# Mutating a nanobody against a tail protein

Target, a tail protein: MLKKLGLVDFHKALKQNIEFFTNKRAYDFVPDGTAAPFYVIEVVDKYPEGTKVMWAEVFSVWIHAIAEEDNSKIGVYSLVEELEEALTMELELPDGFELIRQEQTGIQSLQKDESGEWHAIISYDFKIAYGFKSKI

Starting nanobody, numbered sequentially like the target: EVKLVESGGGLVQPGGSLRLSCAASGSLSSFRSIGWYRQTPGKQRDLVADIGSGGDIQYGDSVKGRFTISRDNTKNTVYLQMNSLKPEDTAVYYCYGFDYRFQAYWGQGTQVTVSS

Predicted starting complex, target first:
């Protein structure tokens, strides 16, 4: 029986990577009163992308960067750059899973809300193999 | 729990128009931003139009000048007026909101097909 990487384990691996390398918090649920800056992890989609020899799925992720109130974009740009640098480091996955592709697929949005906080959305794809199709 | 429900998708000929609606089960004032993304098979969801709580609007490059986003706070509804439609606008259109508690909300999507 072949076991896929669960959303809980995936989220944990991604959260740990971001927090360790950026020294910022990364949430799926933000506690009330949490001060910027921080990241929010949103898994937007998950779909199969195997080959003739490999069982794999892609996790499509949006990472929200929430910057302090500012009259300039410098803060949110720094959060994006720190995230990009952190995600040059491969996720640490449980045994039996292999990271095949980890790449940024773009910046979906960057804007200031009415509260004055800058908000960027950065998209990433994580292709993770969970088994290989053996030949006899 | 806030829900977003799209309507107004369908089949239309090139050069035609459609109006999409996204009804929120709660107040639109609870969102930092709300808008529309679209997706074709095998591709990522791309920005179509987004409106921030302060009224700032952002459009995707491929739809500027043809699509208009608007909102009606009394009906808690966001609209996307799509004019001069092209075959490349064929996609599933999703309503998306990001609230002041940093929670993301997706609608179920509505299919738009532009074909002769």
């Amino acid at each position: 029986m072949l076991k896929k990487l669960g959303l809980v384990d995936f989220h944990k691996a991604l959260k740990q990577n971001i927090e360790f390398f950026t020294n910022k918090r990364a949430y799926d649920f933000v506690p009330d009163g949490t001060a910027a800056p921080f990241y929010v992890i949103e898994v937007v989609d998950k779909y199969p992308e195997g080959t003739k020899v490999m069982w794999a799925e892609v996790f499509s992720v949006w990472i929200h960067a929430i910057a302090e109130e500012d009259n300039s974009k410098i803060g949110v740009y720094s959060l994006v750059e720190e995230l990009e640098e952190a995600l040059t480091m491969e996720l640490e996955l449980p045994d039996g899973f292999e990271l095949i592709r980890q790449e940024q697929t773009g910046i979906q949005s960057l804007q200031k809300d009415e509260s004055g906080e800058w908000h960027a959305i950065i998209s990433y794809d994580f292709k993770i193999a969970y088994g290989f199709k053996s030949k006899i | 729990e806030v829900k977003l429900v799209e309507s107004g998708g369908g089949l239309v000929q090139p050069g035609g128009s459609l109006r999409l609606s996204c009804a929120a089960s709660g107040s639109l004032s609870s969102f930092r931003s709300i808008g529309w993304y679209r997706q074709t098979p095998g591709k990522q969801r791309d920005l179509v139009a987004d409106i921030g709580s302060g009224g700032d609007i952002q459009y995707g490059d491929s739809v500027k000048g043809r699509f208009t986003i608007s909102r009606d706070n009394t009906k808690n509804t966001v609209y996307l007026q799509m004019n001069s439609l092209k075959p490349e606008d064929t996609a599933v259109y999703y309503c998306y909101g990001f609230d002041y508690r940093f929670q993301a909300y997706w609608g179920q999507g509505t299919q738009v097909t532009v074909s002769s």

All structures and effects described here come from computational prediction, not from measurement.

## 1. R32K

Is R32K predicted to strengthen or weaken binding to the target? It is predicted to weaken it greatly.

Arg32, in the nanobody's CDR1 loop, forms salt bridges with target Asp113 and Glu117. Lysine keeps the charge, yet the variant cannot be placed reliably on the target. Arginine's reach and broad charged tip may matter.

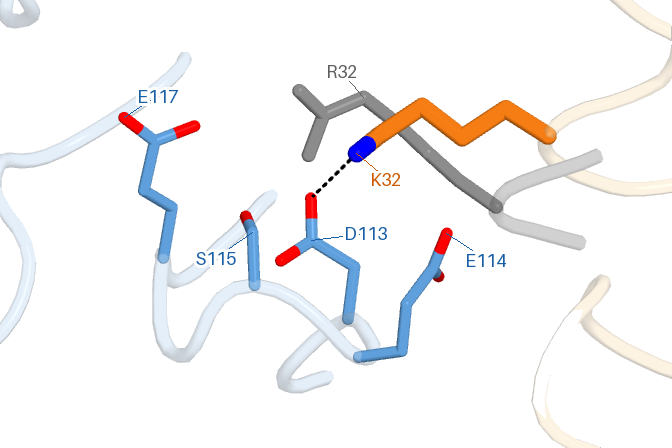
R32K near target Asp113, Glu114, Ser115 and Glu117, with the old side chain in gray, the new one in orange and target residues in blue. Dashes in these pictures mark polar contacts in a single prediction; the text follows the consensus of the predictions, so the two can differ.

## 2. Y96F

Would Y96F give a better binder than the working design, which is still the starting sequence? No, the prediction is a worse binder.

Tyr96 in CDR3 hydrogen-bonds to target Glu42 and His64 and rests against Glu42 and Trp62. The variant docks differently, with Phe96 against target Ile100. Phenylalanine lacks only the hydroxyl, so that group's bonds probably help set the nanobody's position.

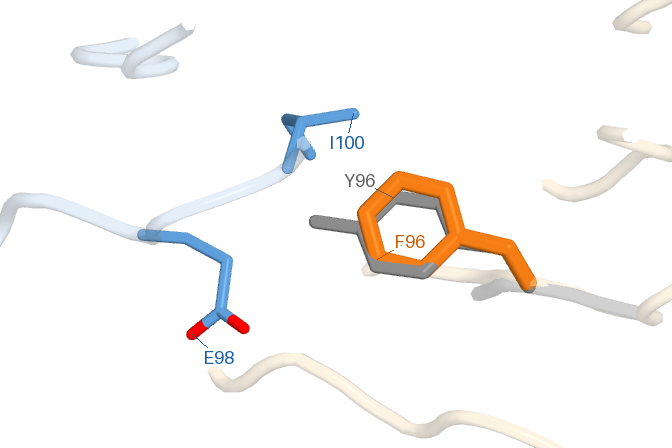
Y96F near target Glu98 and Ile100, with the old binder laid onto the new pose.

## 3. Q103Y

What is the predicted consequence of Q103Y for binding? A steep decline.

Gln103 in CDR3 lies against target Phe29. Tyrosine could in principle pair with that ring, but no convincing complex emerges, so the contacts leave the loss unexplained.

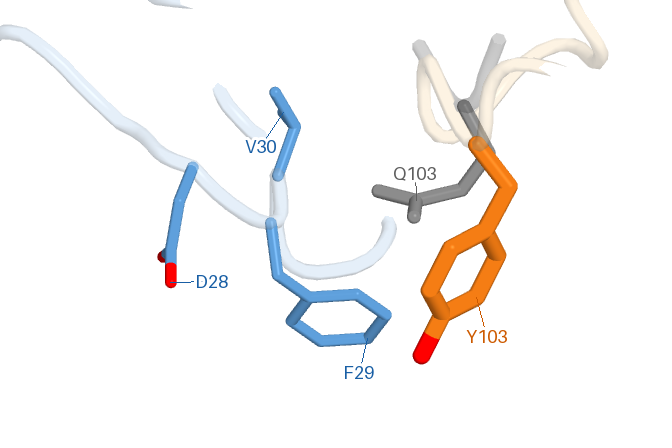
Q103Y beside target Asp28, Phe29 and Val30.

## 4. F98M

Is F98M expected to be beneficial, detrimental or neutral? Detrimental.

Phe98 in CDR3 sits against target His64 and His119. Methionine keeps the His64 contact but loses His119, suggesting that a flat ring spans these histidines better than a flexible chain does.

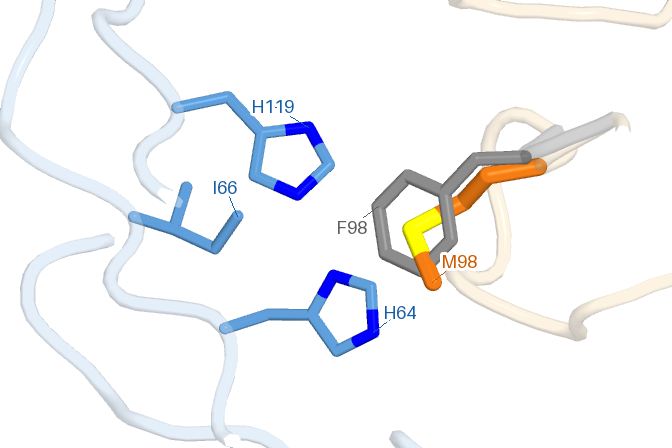
F98M with target His64, Ile66 and His119.

## 5. G52L/Y96R

Does G52L/Y96R hold the target more firmly than the working design does? No, far less firmly, according to the prediction.

Gly52 in CDR2 only grazes target Gln111, while the nanobody's Tyr96 bonds to target Glu42 and His64. With both replaced, the binding mode becomes uncertain. Losing the tyrosine is a plausible cause, given Y96F, but the leucine's added bulk could also contribute.

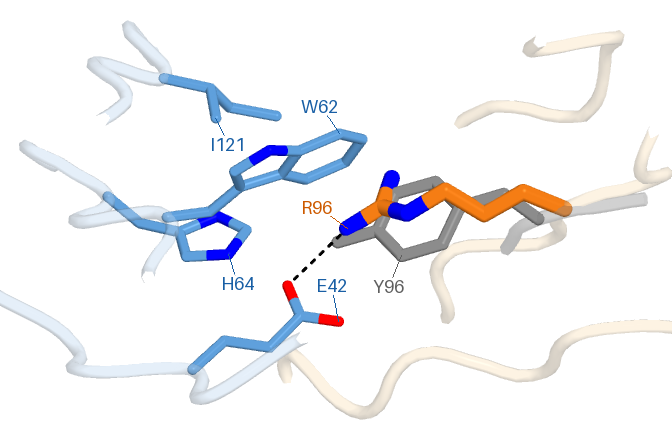
Y96R among target Glu42, Trp62, His64 and Ile121.

## 6. Q58E

Does Q58E strengthen or weaken predicted binding? It weakens it sharply.

Gln58 in CDR2 makes only light contact with target Ser109, Leu110 and Gln111, yet the glutamate variant finds no dependable fit. Those contacts hardly explain so large a loss. Adding a negative charge or removing the amide's hydrogen-bond donor may be responsible.

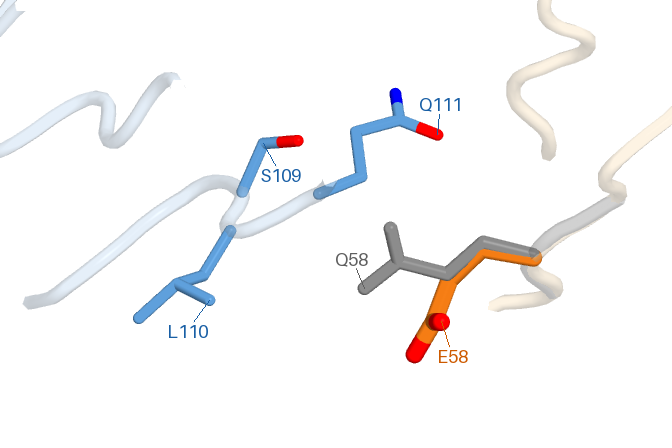
Q58E near target Ser109, Leu110 and Gln111, with the variant laid onto the earlier design's pose.

## 7. D56N/F102Y

Would ordering D56N/F102Y give a better binder? Yes, it is predicted to, and this variant becomes the working design.

In CDR3, Tyr102 keeps phenylalanine's packing against target Val30, Phe38 and Ile66 and adds a hydrogen bond to target Glu117. In CDR2, Asp56 brushes target Gln111 and Lys112, whereas Asn56 brushes only Lys112. The nanobody's Tyr96 also stops packing against target Glu42.

Tyrosine seems suited to a hydrophobic patch with an acidic rim. However, removing the charge at position 56 may help too, and neither mutation can be credited alone.

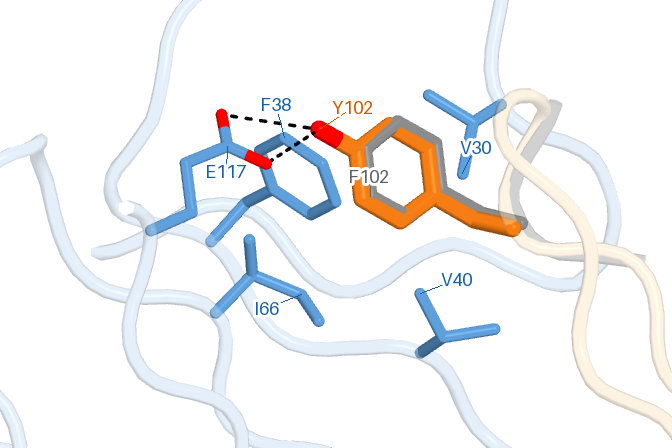
F102Y with target Val30, Phe38, Val40, Ile66 and Glu117.

## 8. R32K

What does R32K bring to predicted binding in this new background? Decline.

Like arginine, Lys32 lies against target Asp113 and forms salt bridges with Asp113 and Glu117. The differences appear in CDR3: Tyr102 loses its bond to target Glu117, Tyr96 regains packing against target Glu42, and Arg101 gains contact with target Phe29 and a backbone hydrogen bond with Val30. Arginine is favored in both backgrounds, so its shape probably matters along with its charge.

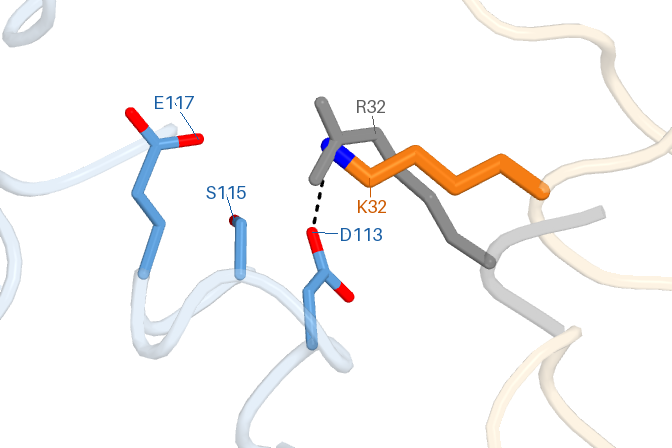
R32K facing target Asp113, Ser115 and Glu117.

## 9. G54N/A104Y

Which describes G54N/A104Y: beneficial, detrimental or neutral? It is computed to be strongly detrimental.

Gly54 in CDR2 skims target Glu114, and Ala104 in CDR3 sits against target Glu42. The variant yields no trustworthy complex. Tyrosine may be too large for alanine's space, or CDR2 may need glycine's flexibility; the paired change cannot tell these apart.

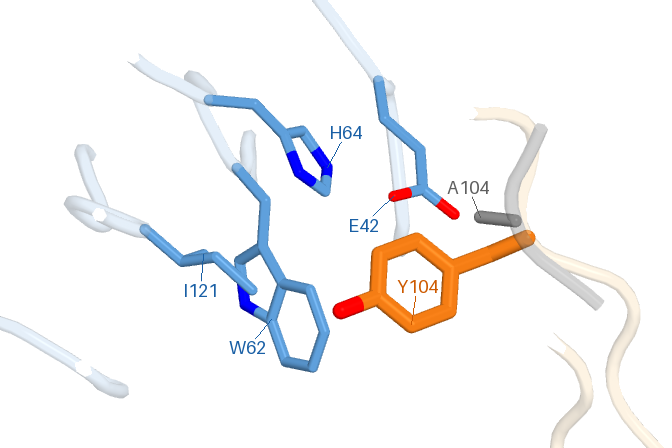
A104Y near target Glu42, Trp62, His64 and Ile121.

## 10. S33I

Does S33I leave the target bound more firmly? Yes, modelled binding is firmer, and S33I joins D56N/F102Y in the working design.

Ser33 in CDR1 hydrogen-bonds to target Gln111. Isoleucine trades that bond for packing against target Gln111 and His119. Hydrogen bonds also appear elsewhere, from the nanobody's Gln39 to target Asp45, its Leu47 backbone to target Gln108, and its Asp50 to target Ser109. The branched side chain may fill a gap and help the wider interface settle.

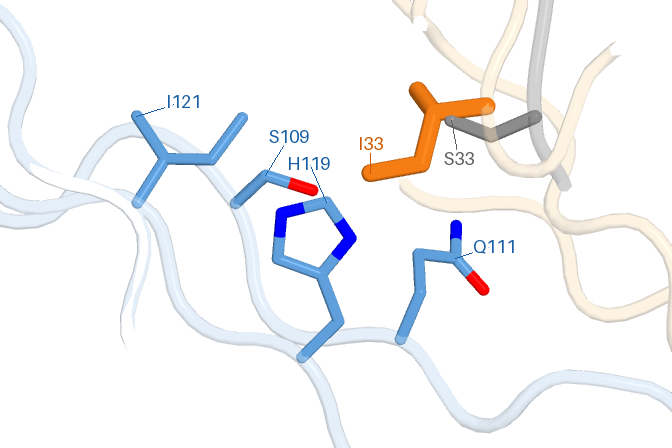
S33I with target Ser109, Gln111, His119 and Ile121.

## 11. Y96E

Is Y96E expected to strengthen or weaken binding? To weaken it, by a wide margin.

The nanobody gives up Tyr96's hydrogen bonds to target Glu42 and His64 and its packing against Trp62. Glu96 instead puts a negative charge near target Glu42, where repulsion is likely. Elsewhere, the nanobody's Gln44 loses its bond to the backbone of target Thr105, and its Phe98 loses contact with target Val40.

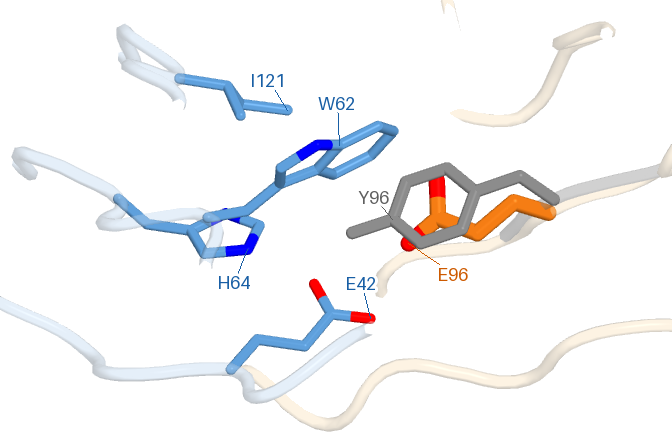
Y96E among target Glu42, Trp62, His64 and Ile121.

## 12. F98Y

Would F98Y make a better binder than the working design? No, it is predicted to make a much worse one.

The nanobody's Phe98 now nestles against target Val40, His64 and His119. With a hydroxyl added, no reliable docking is found. The site may lack room or a bonding partner for that polar group.

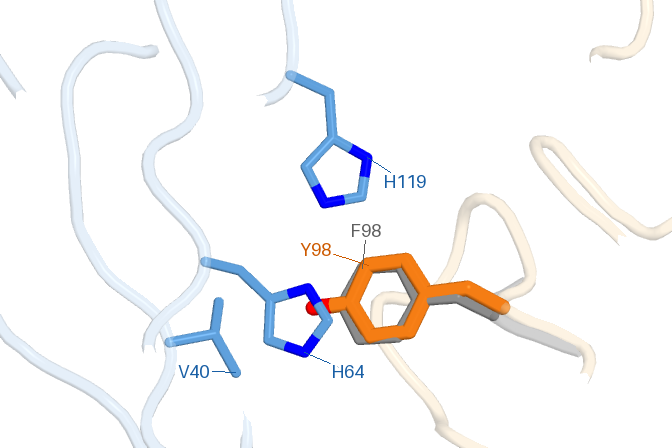
F98Y near target Val40, His64 and His119, with the variant laid onto the earlier design's pose.

## 13. Q58Y

What is the computed effect of Q58Y on binding? A large decline.

In the working design, the nanobody's Gln58 is more engaged than at the start: it hydrogen-bonds to target Ser109 and the Leu110 backbone, and lies against Leu110 and Gln111. Tyrosine makes only glancing contact with the latter pair.

Hydrogen bonds from the nanobody's Leu47 backbone to target Gln108 and from its Asn56 to target Gln111 also vanish, although its Ser53 gains packing against target Glu114. Together with Q58E, this suggests that the target strand prefers a slim, neutral amide here.

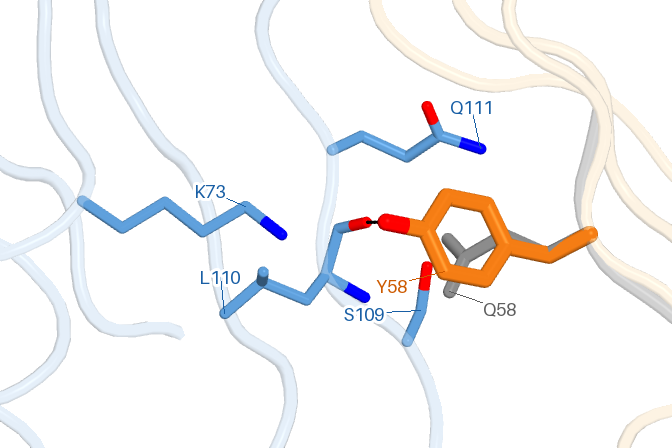
Q58Y with target Lys73, Ser109, Leu110 and Gln111.

## 14. F98L

Does the prediction class F98L as beneficial, detrimental or neutral? Severely detrimental.

Leucine is hydrophobic, but when it replaces the ring that meets target Val40, His64 and His119, the nanobody has no clear placement. With methionine and tyrosine also faring worse, the site appears to need a side chain that is both flat and nonpolar.

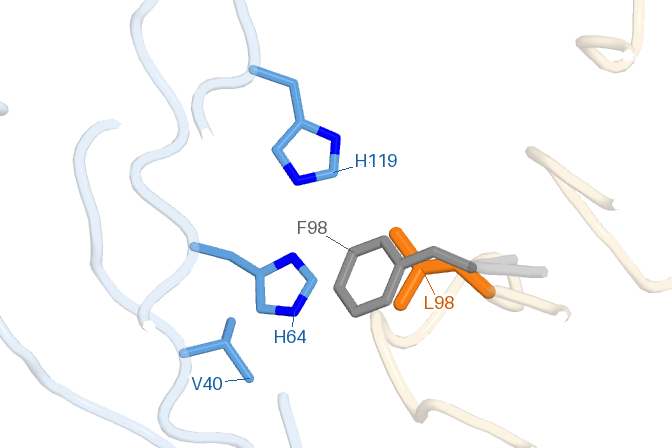
F98L beside target Val40, His64 and His119.

## 15. G52H

Is the target held more firmly with G52H? No, about as firmly in the prediction, so the working design keeps Gly52.

Histidine in CDR2 leans on target Gln111, which glycine scarcely reaches, and neighboring Ser53 gains packing against target Glu114. In exchange, the nanobody loses the packing of Ile33 against target Gln111 and of Gln44 against target Thr105, plus its Leu47 backbone bond to target Gln108. The gains and losses seem to cancel.

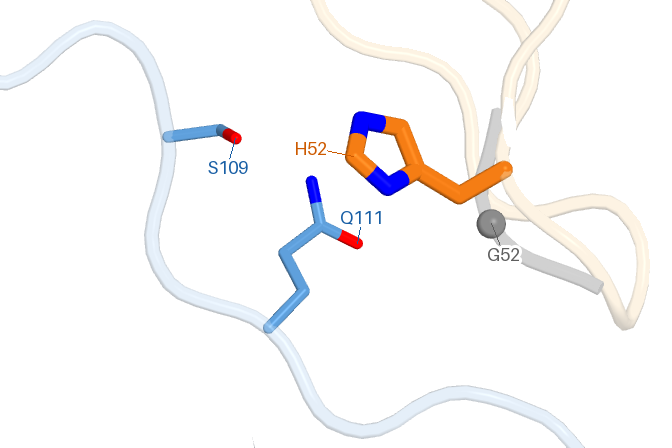
G52H next to target Ser109 and Gln111.

## 16. I51N/F98N

Does I51N/F98N strengthen or weaken modelled binding? It weakens it drastically.

Ile51 in CDR2 hardly contacts target Gln111, whereas Phe98 in CDR3 fits against target Val40, His64 and His119. With asparagine at both positions, no credible complex is predicted. Loss of the ring fits the other results at position 98, but a polar residue at 51 could also unsettle the nanobody's own fold.

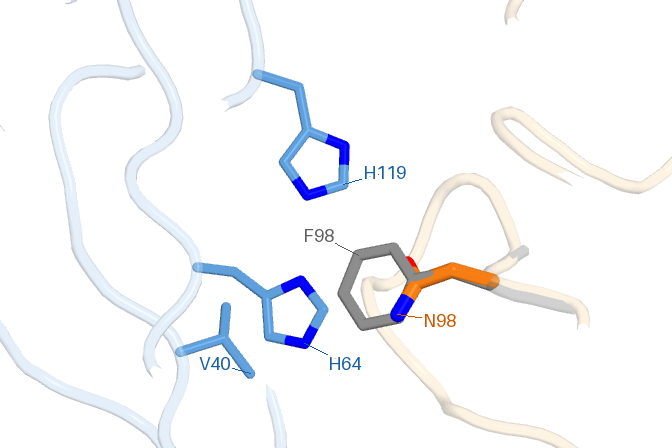
F98N near target Val40, His64 and His119, with the variant laid onto the earlier design's pose.

## 17. S53N/A104V

Would S53N/A104V be a better binder to order? No, it is expected to be far worse.

Ser53 in CDR2 hydrogen-bonds to the backbone of target Glu114, and Ala104 in CDR3 rests against target Glu42. Enlarging both leaves the nanobody's position in doubt. As with G54N/A104Y, crowding at 104 is possible, but neither variant separates that from a change in CDR2.

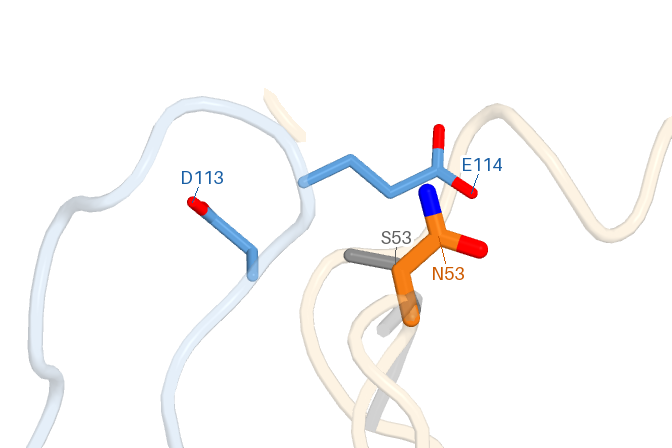
S53N beside target Asp113 and Glu114.

## The final design and what the target wants

The best design overall carries S33I/D56N/F102Y. Its predicted binding is far better than the starting nanobody's, with moderate confidence in the modelled interface.

Final sequence: EVKLVESGGGLVQPGGSLRLSCAASGSLSSFRIIGWYRQTPGKQRDLVADIGSGGNIQYGDSVKGRFTISRDNTKNTVYLQMNSLKPEDTAVYYCYGFDYRYQAYWGQGTQVTVSS

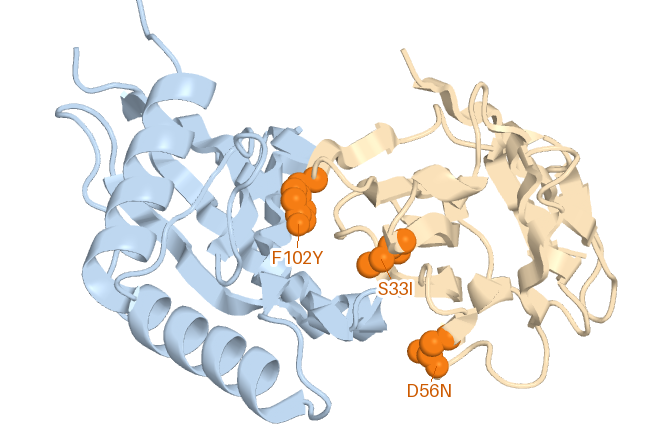
The final complex, with the target in pale blue, the nanobody in pale orange and the S33I/D56N/F102Y side chains as orange spheres.

The predictions favor specific aromatic side chains against the target's strands. In the binder, position 96 suits tyrosine, whose hydroxyl can bond to target Glu42 and His64, and position 98 suits phenylalanine, against target Val40, His64 and His119. The binder's Tyr102 covers target Val30, Phe38 and Ile66, although its bond to Glu117 is not evident in the final model and its benefit is seen only together with D56N. The framework's Tyr37 and Trp106 rest against target Trp62, but their importance is untested.

Around this core, the predictions favor arginine at binder position 32 for target Asp113 and Glu117, and isoleucine over serine at 33 for target Gln111 and His119. Glutamine is favored at binder position 58, where it joins Asp50 and Asn56 in hydrogen-bonding to the target strand from Ser109 to Gln111.

In the binder, the predictions argue against replacing Tyr96 or Phe98, against negative charge at 58 or 96, and against tyrosine at 58 or 103. Enlarging Ala104 is suspect, though only on the evidence of paired mutations, while histidine at 52 is tolerated without gain. Even conservative swaps such as R32K, Y96F and F98Y lower predicted binding, so this target appears to ask for a close match in shape as well as chemistry.